Changing a minibinder against ribosomal protein uS9

The target was the bacterial small ribosomal subunit protein uS9.

Target sequence: MKYYGTGRRKSAVAKVWLVPGQGKITINKKDASDYFGRKVLEVLIQQPFEQTETLGKYDVIAQVSGGGISGQAGAVRHGIARALLEVDTEFRIPLKRAGFLTRDPRVKERRKYGLKKARKAPQFSKR

Starting binder sequence: MSEEEKEQVETVDEMADMVERMMDELVEVAEAASGVKAKELIRIWNRLWQLQGDLERWVEENAQ

The predicted pose of the binder on its target:
């Protein structure tokens, strides 16, 4: 099963897929160590797995573009955190407390649909 | 938007770029540091990351 999330920071955009595996991280077809060339950035992008106690349970496949290397690392981390929400919604609490779920920019329409509670249109901004 | 408001947005956007450059430099220092010092610098990096996000949100809110 494959879990998907996007992340972004400044001009950096990351598309992230999580697949059950052994903790291998591939970014733009390269090992994360080869891509970033900095152990610190590898540590940073793995922090969401530490907070959810899932280290070593998923391989990461990421496509990242734009921004600088710190922005790209942050975008990847953001995408991993959002993909982990697809794994288990209970991960939201530790991920949010750790600050890995960035507040969205003011988005007039949230793409989130999952519950059939009140069908709200107030923030939908239908022009 | 007034000329003054345009300048404000541009200034804050430039500040977000400066923060990113600080974060990149901080990575270099942390990479060379011992484990304890590297962890301290990583915590600082995370605070800069949050600050940059706040600056970018302000820019997005005020550039519309």
């Amino acid at each position: 099963m494959k879990y998907y999330g996007t992340g972004r920071r400044k001009s950096a955009v990351a598309k992230v897929w999580l697949v059950p595996g052994q903790g291998k991280i591939t970014i733009n077809k390269k090992d994360a160590s080869d891509y970033f060339g900095r152990k610190v950035l590898e540590v940073l992008i793995q922090q969401p797995f530490e907070q959810t106690e899932t280290l070593g349970k998923y391989d990461v496949i990421a496509q990242v573009s734009g921004g600088g290397i710190s922005g790209q690392a942050g975008a990847v981390r953001h995408g991993i955190a959002r993909a982990l929400l697809e794994v288990d919604t209970e991960f939201r609490i530790p991920l949010k407390r750790a600050g890995f779920l960035t507040r969205d920019p003011r988005v007039k329409e949230r793409r989130k649909y999952g519950l059939k509670k009140a069908r709200k249109a107030p923030q939908f901004s239908k022009r | 938007m007034s000329e003054e408001e345009k300048e404000q947005v541009e200034t804050v956007d430039e500040m977000a770029d400066m923060v990113e450059r600080m974060m990149d430099e901080l990575v270099e220092v942390a990479e060379a540091a011992s484990g304890v010092k590297a962890k301290e610098l990583i915590r600082i990096w995370n605070r800069l990351w949050q600050l940059q996000g706040d600056l970018e949100r302000w820019v997005e809110e005020n550039a519309q």

Every structure and binding outcome described here was computed, and none was measured.

Candidate 1. V27I and E28D changed the binder's first helix, where V27 rested against target R38 and L41, and E28 both packed and formed a salt bridge with target R38. Against the starting design, the predicted advantage in binding went to the original. I27 touched target V40 and L41, D28 kept only the salt bridge, and binder W45 gained a hydrogen bond to target S70. Both changed positions had stopped packing against target R38, which may explain the loss.

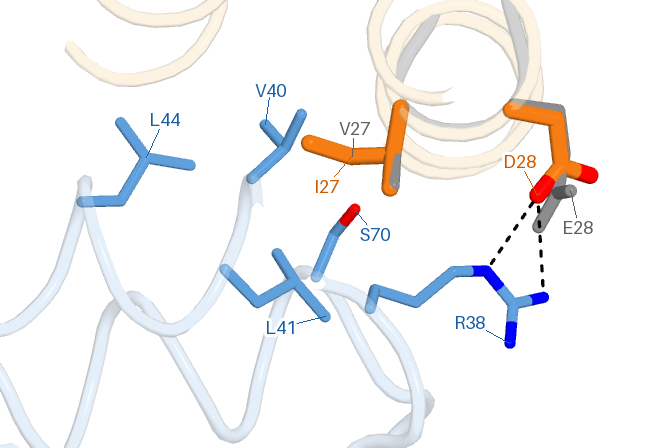
V27I and E28D near target R38, V40 and L41, with old side chains in gray, new ones in orange and target residues in blue. Dashes in these pictures mark polar contacts in a single prediction; the discussion ignores those that don't recur across predictions.

Candidate 2. E20K, M23G, V27D and E31Q also lay in the first helix. E20 hydrogen-bonded to the backbone of target G68, M23 grazed target S70, and V27 met target R38 and L41. E31 lay against target R38 and K39 and hydrogen-bonded to the backbone of target K39 and V40. Together, the changes were expected to weaken the complex greatly. No reliable pose emerged, so the new contacts were unknown. Putting a charged aspartate against a leucine was one plausible cost, and placing flexible glycine within a helix was another.

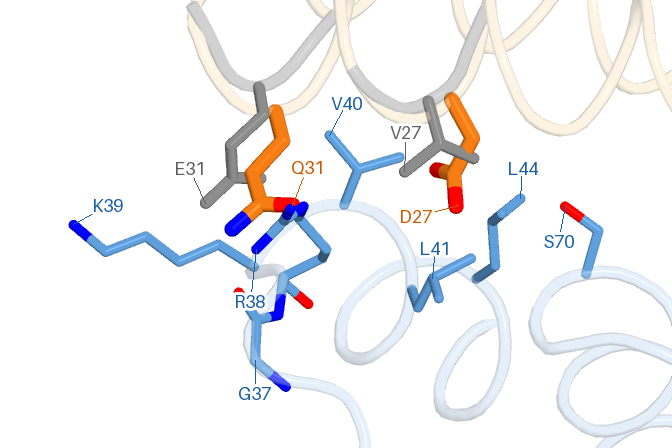
V27D and E31Q laid onto the earlier pose, near target R38, K39, V40 and L41.

Candidate 3. D17N and E31K removed two acids: D17, which formed a salt bridge with target K10, and E31, which held the backbone of target K39 and V40. Relative to the starting design, predicted affinity was sharply lowered, and the binder could not be placed with confidence. Target K39 and V40 begin a helix, where exposed backbone NH groups generally welcome a carboxylate. Lysine cannot accept their hydrogen bonds, although losing the charge at binder position 17 may also have mattered.

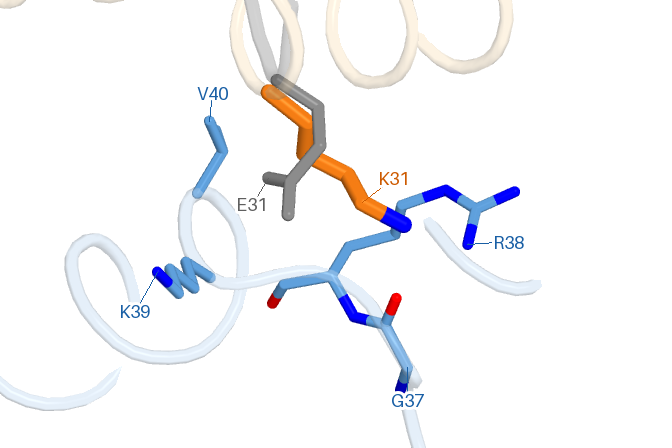
E31K laid onto the earlier pose, beside target G37, R38, K39 and V40.

Candidate 4. V27M and W45Y altered one residue in each helix. V27 touched target R38 and L41, while W45, in the second helix, lay against target L44 and S70. According to the prediction, this variant bound far worse than the starting design. Its pose was uncertain. Tyrosine may have covered too little of the surface that tryptophan occupied, or the longer methionine may have fitted poorly.

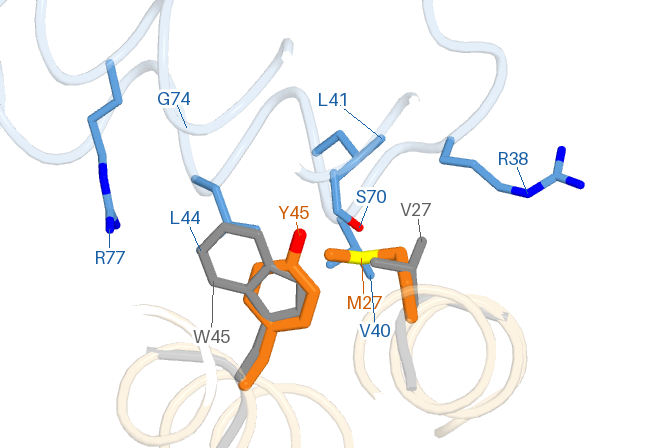
V27M and W45Y laid onto the earlier pose, near target R38, L41, L44 and S70.

Candidate 5. R57Q and E60Y came near the end of the second helix, where R57 brushed target R103 and E60 had no lasting contact. Predicted affinity improved over the starting design, and both changes were carried forward. Q57 still only brushed target R103, while Y60 packed against target K112. An aromatic ring can lie along a lysine's hydrocarbon stem, and removing arginine may have eased repulsion from this basic stretch of the target. Either could have supplied the gain.

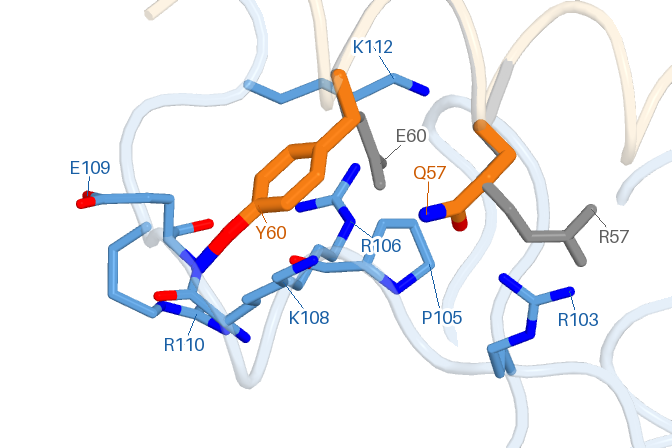
E60Y and R57Q with target residues including R103, R106, R110 and K112.

Candidate 6. D17S and E20L lay a turn apart in the first helix. D17 formed its salt bridge with target K10, and E20 now only skimmed target K10, G68 and G71. Introducing the pair raised predicted binding, making this the best design so far. S17 made slight contact with target K10, and L20 packed against it. Binder D24 gained packing with target I69, while binder E56 lost a salt bridge to target R9. Nonpolar contact along the lysine may have outweighed the lost charge pairs.

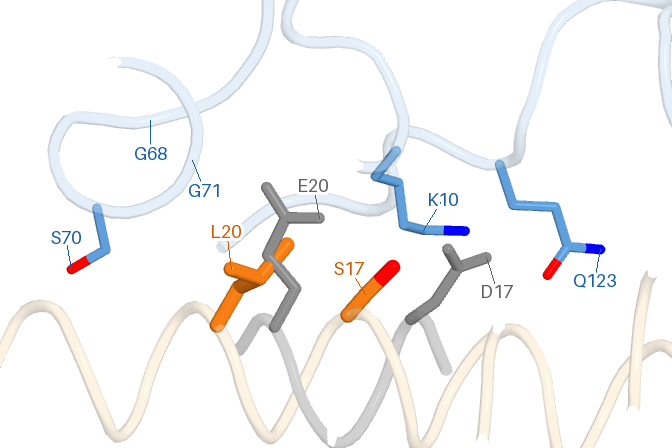
E20L and D17S near target K10, G68, S70 and G71.

Candidate 7. E31Q and Y60H replaced the glutamate at the backbone of target K39 and V40, and a tyrosine that now just reached target R110. Between this variant and the best design so far, modelled binding favored the latter. Q31 kept the backbone hydrogen bonds but no longer packed against target K39, and H60 grazed target V107. The binder shifted, and its Q50 lost a hydrogen bond to the backbone of target G99. A neutral amide probably suited the start of the target helix less well than a carboxylate, though Y60H could have contributed.

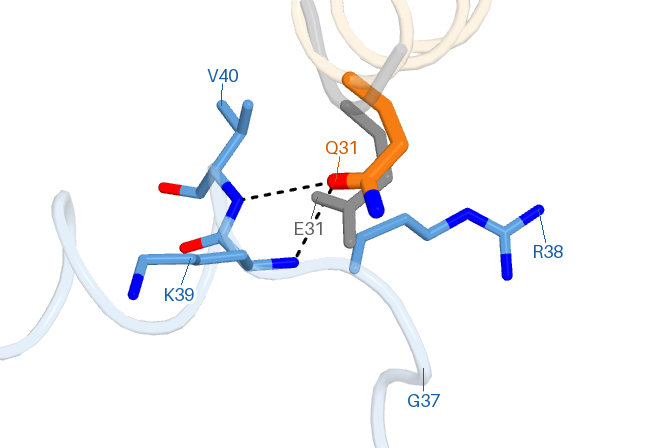
E31Q beside target G37, R38, K39 and V40.

Candidate 8. W45Y, W49Y, Q57E and A63G came together. W45 packed against target L44 and S70 and hydrogen-bonded to the serine. W49, one turn along, lay against target R9 and G74 and bonded to that arginine through its own backbone. Q57 brushed target R103, and A63, in the binder's tail, had no stable partner. The set was expected to weaken the complex severely compared with the best design so far. No dependable pose was found. Shrinking both tryptophans may have removed too much packing, but no single change could be blamed.

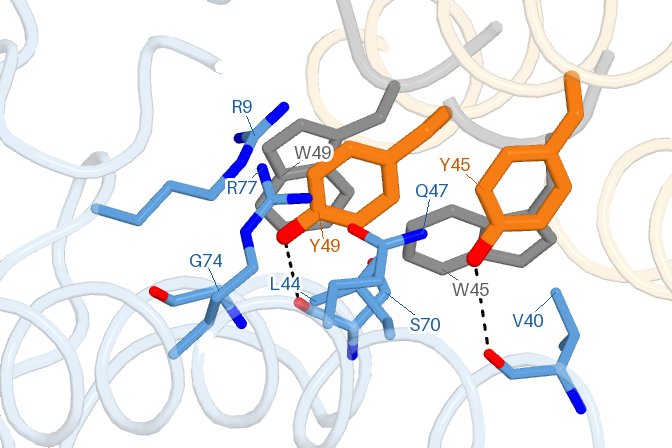
W49Y and W45Y near target R9, L44, S70 and G74.

Candidate 9. W45Y was next paired with E56M, in the same helix. W45 contacted target L44 and S70, and E56 rested against target K10. Relative to the best design so far, computed affinity fell steeply, and the binder's position was unresolved. Every candidate containing W45Y had fared badly, suggesting that this site preferred tryptophan's larger ring, although the change was never made alone.

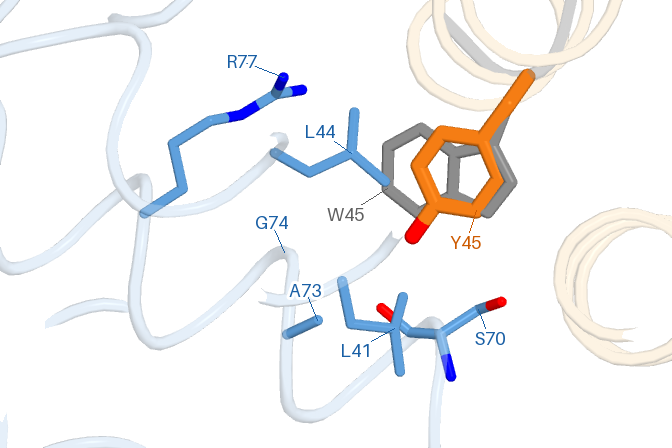
W45Y laid onto the earlier pose, near target L41, L44, S70 and G74.

Candidate 10. R21L, D24H and A30W changed the first helix, and Q64F changed the tail. D24 packed against target I69 and hydrogen-bonded to both the backbone and side chain of target S70. A30 touched target V40, while R21 and Q64 had no regular partners. The prediction had this variant binding far worse than the best design so far, with no trustworthy pose. Histidine probably could not reproduce aspartate's hydrogen bonds, and tryptophan may have been too bulky for alanine's place.

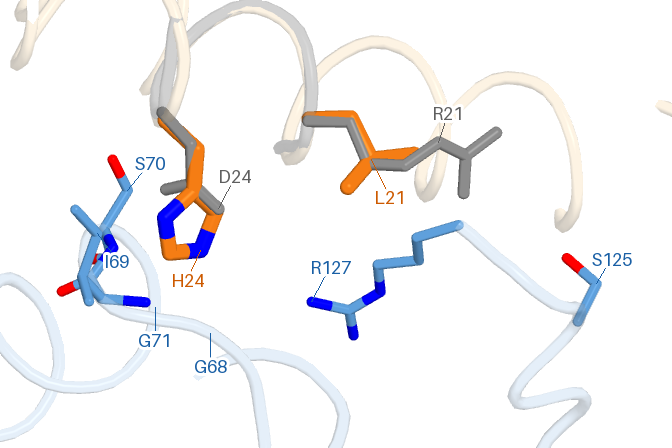
D24H and R21L laid onto the earlier pose, with target G68, I69, S70 and G71.

Candidate 11. D13I, E14R and S17R lay in the first helix, and N46R in the second. D13 formed a salt bridge with target K10, S17 grazed the same lysine, E14 had no steady partner, and N46 hydrogen-bonded to target R77. Predicted affinity was badly compromised relative to the best design so far. The new contacts could not be established, but removing two acids and adding three arginines near a basic surface plausibly caused repulsion.

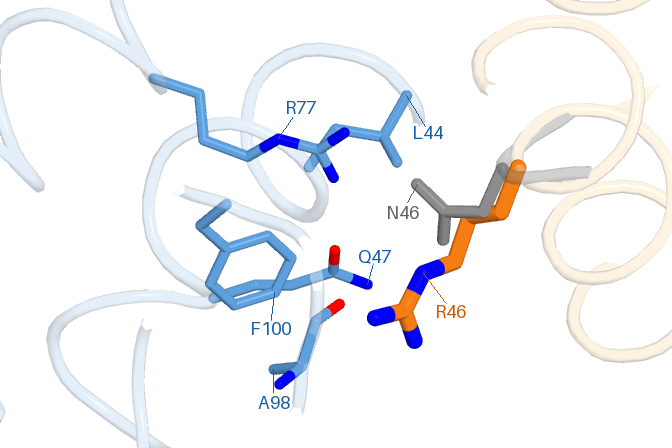
N46R laid onto the earlier pose, near target L44, Q47 and R77.

Candidate 12. M22I, A32K, W49Y and Q50R spanned both helices. M22 and A32 made no lasting target contact, W49 lay against target R9 and G74, and Q50 hydrogen-bonded to the backbone of target G99. Introducing these changes raised computed binding, and all four entered the best design so far. Y49 kept the tryptophan's contacts and added hydrogen bonds to target R9 and the backbone of target G74. R50 bonded to the backbone of target A98, while I22 and K32 remained unengaged. Binder L20 gained packing with target S70, and binder Q52 lost packing with target R9. Tyrosine's combination of a ring and a hydroxyl was a plausible source of the gain, though it was not isolated. Evidently W49Y could be accommodated despite its presence in candidate 8.

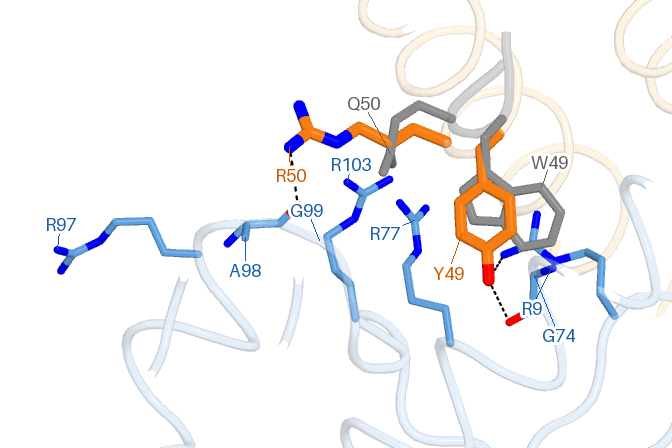
W49Y and Q50R near target R9, G74, A98 and G99.

Candidate 13. Among S2T, S17D, V36D and Q57E, only S17D replaced a residue with a steady contact, by now a hydrogen bond to target K10. S2 lay in the binder's opening loop, and V36 and Q57 in its second helix. In predicted binding, the advantage went to the best design so far by a wide margin. The variant had no credible pose, and the old contacts did not explain so large a loss, especially since aspartate at binder position 17 had earlier paired with target K10.

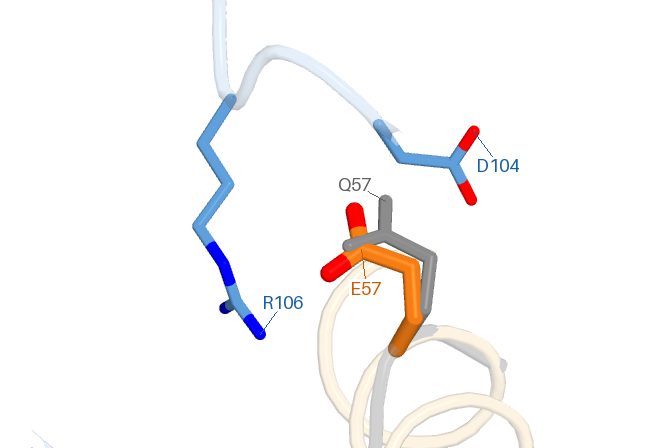
Q57E laid onto the earlier pose, near target D104 and R106.

Candidate 14. D24L and N46Y replaced two small polar residues. D24 held target I69 and S70, and N46 hydrogen-bonded to target Q47 and R77. The pair was expected to leave the complex much weaker than with the best design so far, and no clear pose emerged. Leucine's side chain cannot form hydrogen bonds, and tyrosine needs more room than asparagine. Together with candidates 10 and 11, this suggested that both sites preferred short polar groups.

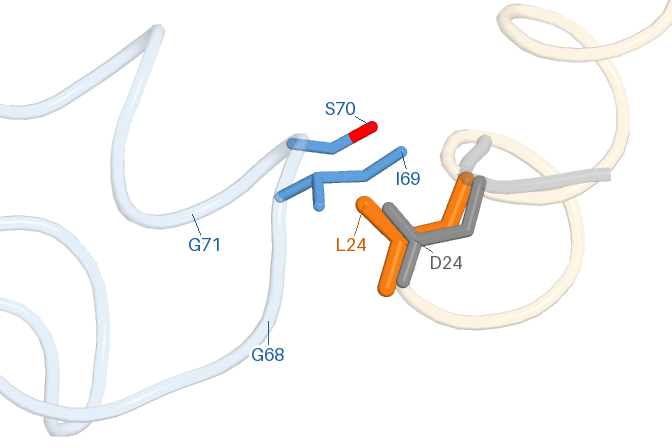
D24L laid onto the earlier pose, beside target G68, I69, S70 and G71.

Candidate 15. I42F and Q57N changed the second helix, where I42 nestled against target V40, V43 and L44, and Q57 had no consistent partner. Relative to the best design so far, modelled affinity was greatly lowered. The binder could not be reliably positioned. A rigid phenyl ring crowding this hydrophobic patch seemed the likelier cause, although asparagine also suits helices less well than glutamine.

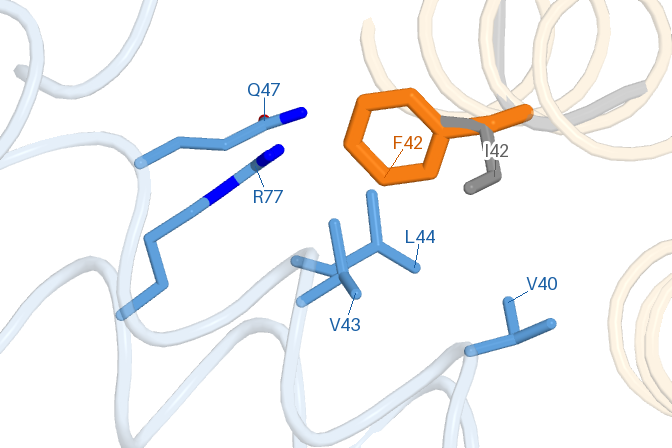
I42F laid onto the earlier pose, near target V40, V43 and L44.

Candidate 16. L20E and Q57E put glutamates in place of a leucine lying against target K10 and S70 and a glutamine without a steady contact. According to the prediction, the variant bound far worse than the best design so far. E20 only skimmed target K10, G68, S70 and G71, while E57 formed a salt bridge with target K108. Binder D24 and V27 both lost their packing with target I69, and binder R50 lost its bond to target A98. The new salt bridge apparently could not repay these losses, consistent with leucine helping to seat the first helix.

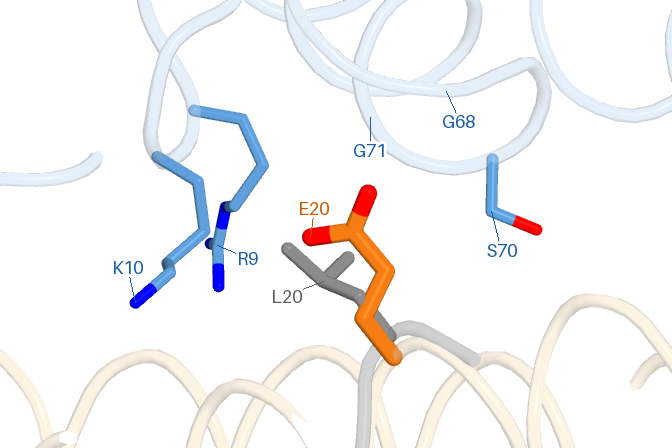
L20E near target K10, G68, S70 and G71.

Candidate 17. M1I, E31G, D54L and Y60F were spread along the binder. M1 had no stable contact, E31 held target R38, K39 and V40, D54 grazed target R103, and Y60 now rested against target R106. Predicted affinity was heavily compromised compared with the best design so far, and the pose was uncertain. Losing the carboxylate at binder position 31 was a likely contributor, since every candidate that replaced it had lost ground.

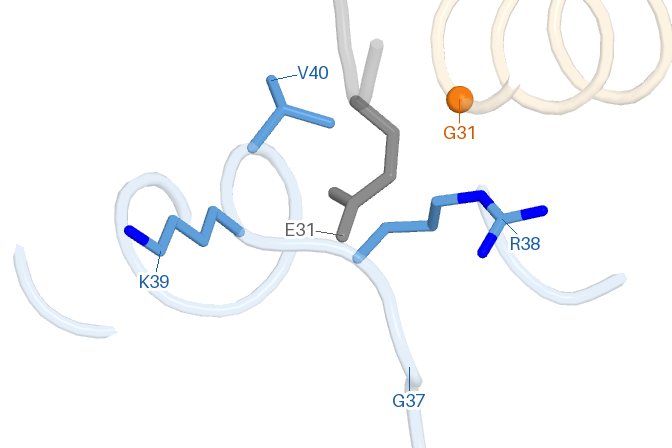
E31G beside target G37, R38, K39 and V40.

The best design overall was candidate 12, which carried D17S, E20L, M22I, A32K, W49Y, Q50R, R57Q and E60Y. It was predicted to bind far better than the starting design, and its interface was modelled with confidence.

Final binder sequence: MSEEEKEQVETVDEMASMVLRIMDELVEVAEKASGVKAKELIRIWNRLYRLQGDLEQWVYENAQ

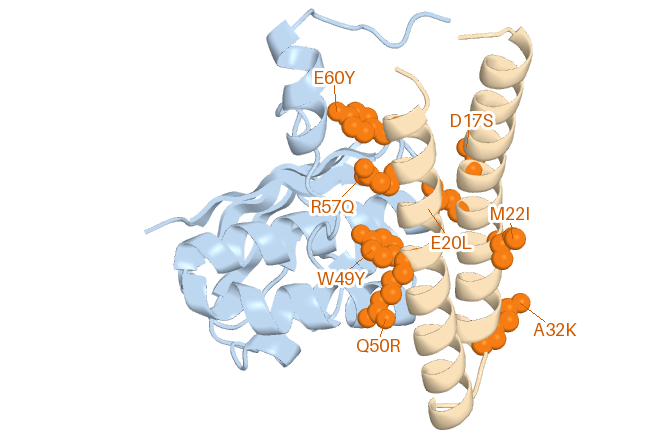
The whole final complex, with the target in pale blue, the binder in pale orange and side chains that differ from the start as orange spheres.

Because changes always came in groups, the preferences at single positions remained inferences. The predictions favored acidic binder residues at the starts of two target helices: D24 at target I69 and S70, and E31 at target K39 and V40. They also favored closely fitted hydrophobic side chains, with binder V27, A30, I42 and W45 covering target V40, L41, V43 and L44.

Around target K10, the favored binder combined charge from D13, hydrogen bonds from S17 and E56, and nonpolar packing from L20. A short polar N46 suited target Q47 and R77, and Y49 offered both a ring and hydrogen bonds to target R9 and G74. Binder Q57 and Y60 arrived with a gain, but their contacts varied, leaving their roles less certain.

The predictions disfavored candidates that replaced binder D24, V27, E31 or W45, added bulk at binder positions 30, 42 or 46, put glutamate at position 57 or back at position 20, or brought arginines up to target K10 and R77. Although this target surface was basic, extra negative charge was not enough: the favored design combined precisely placed acids with snug nonpolar packing.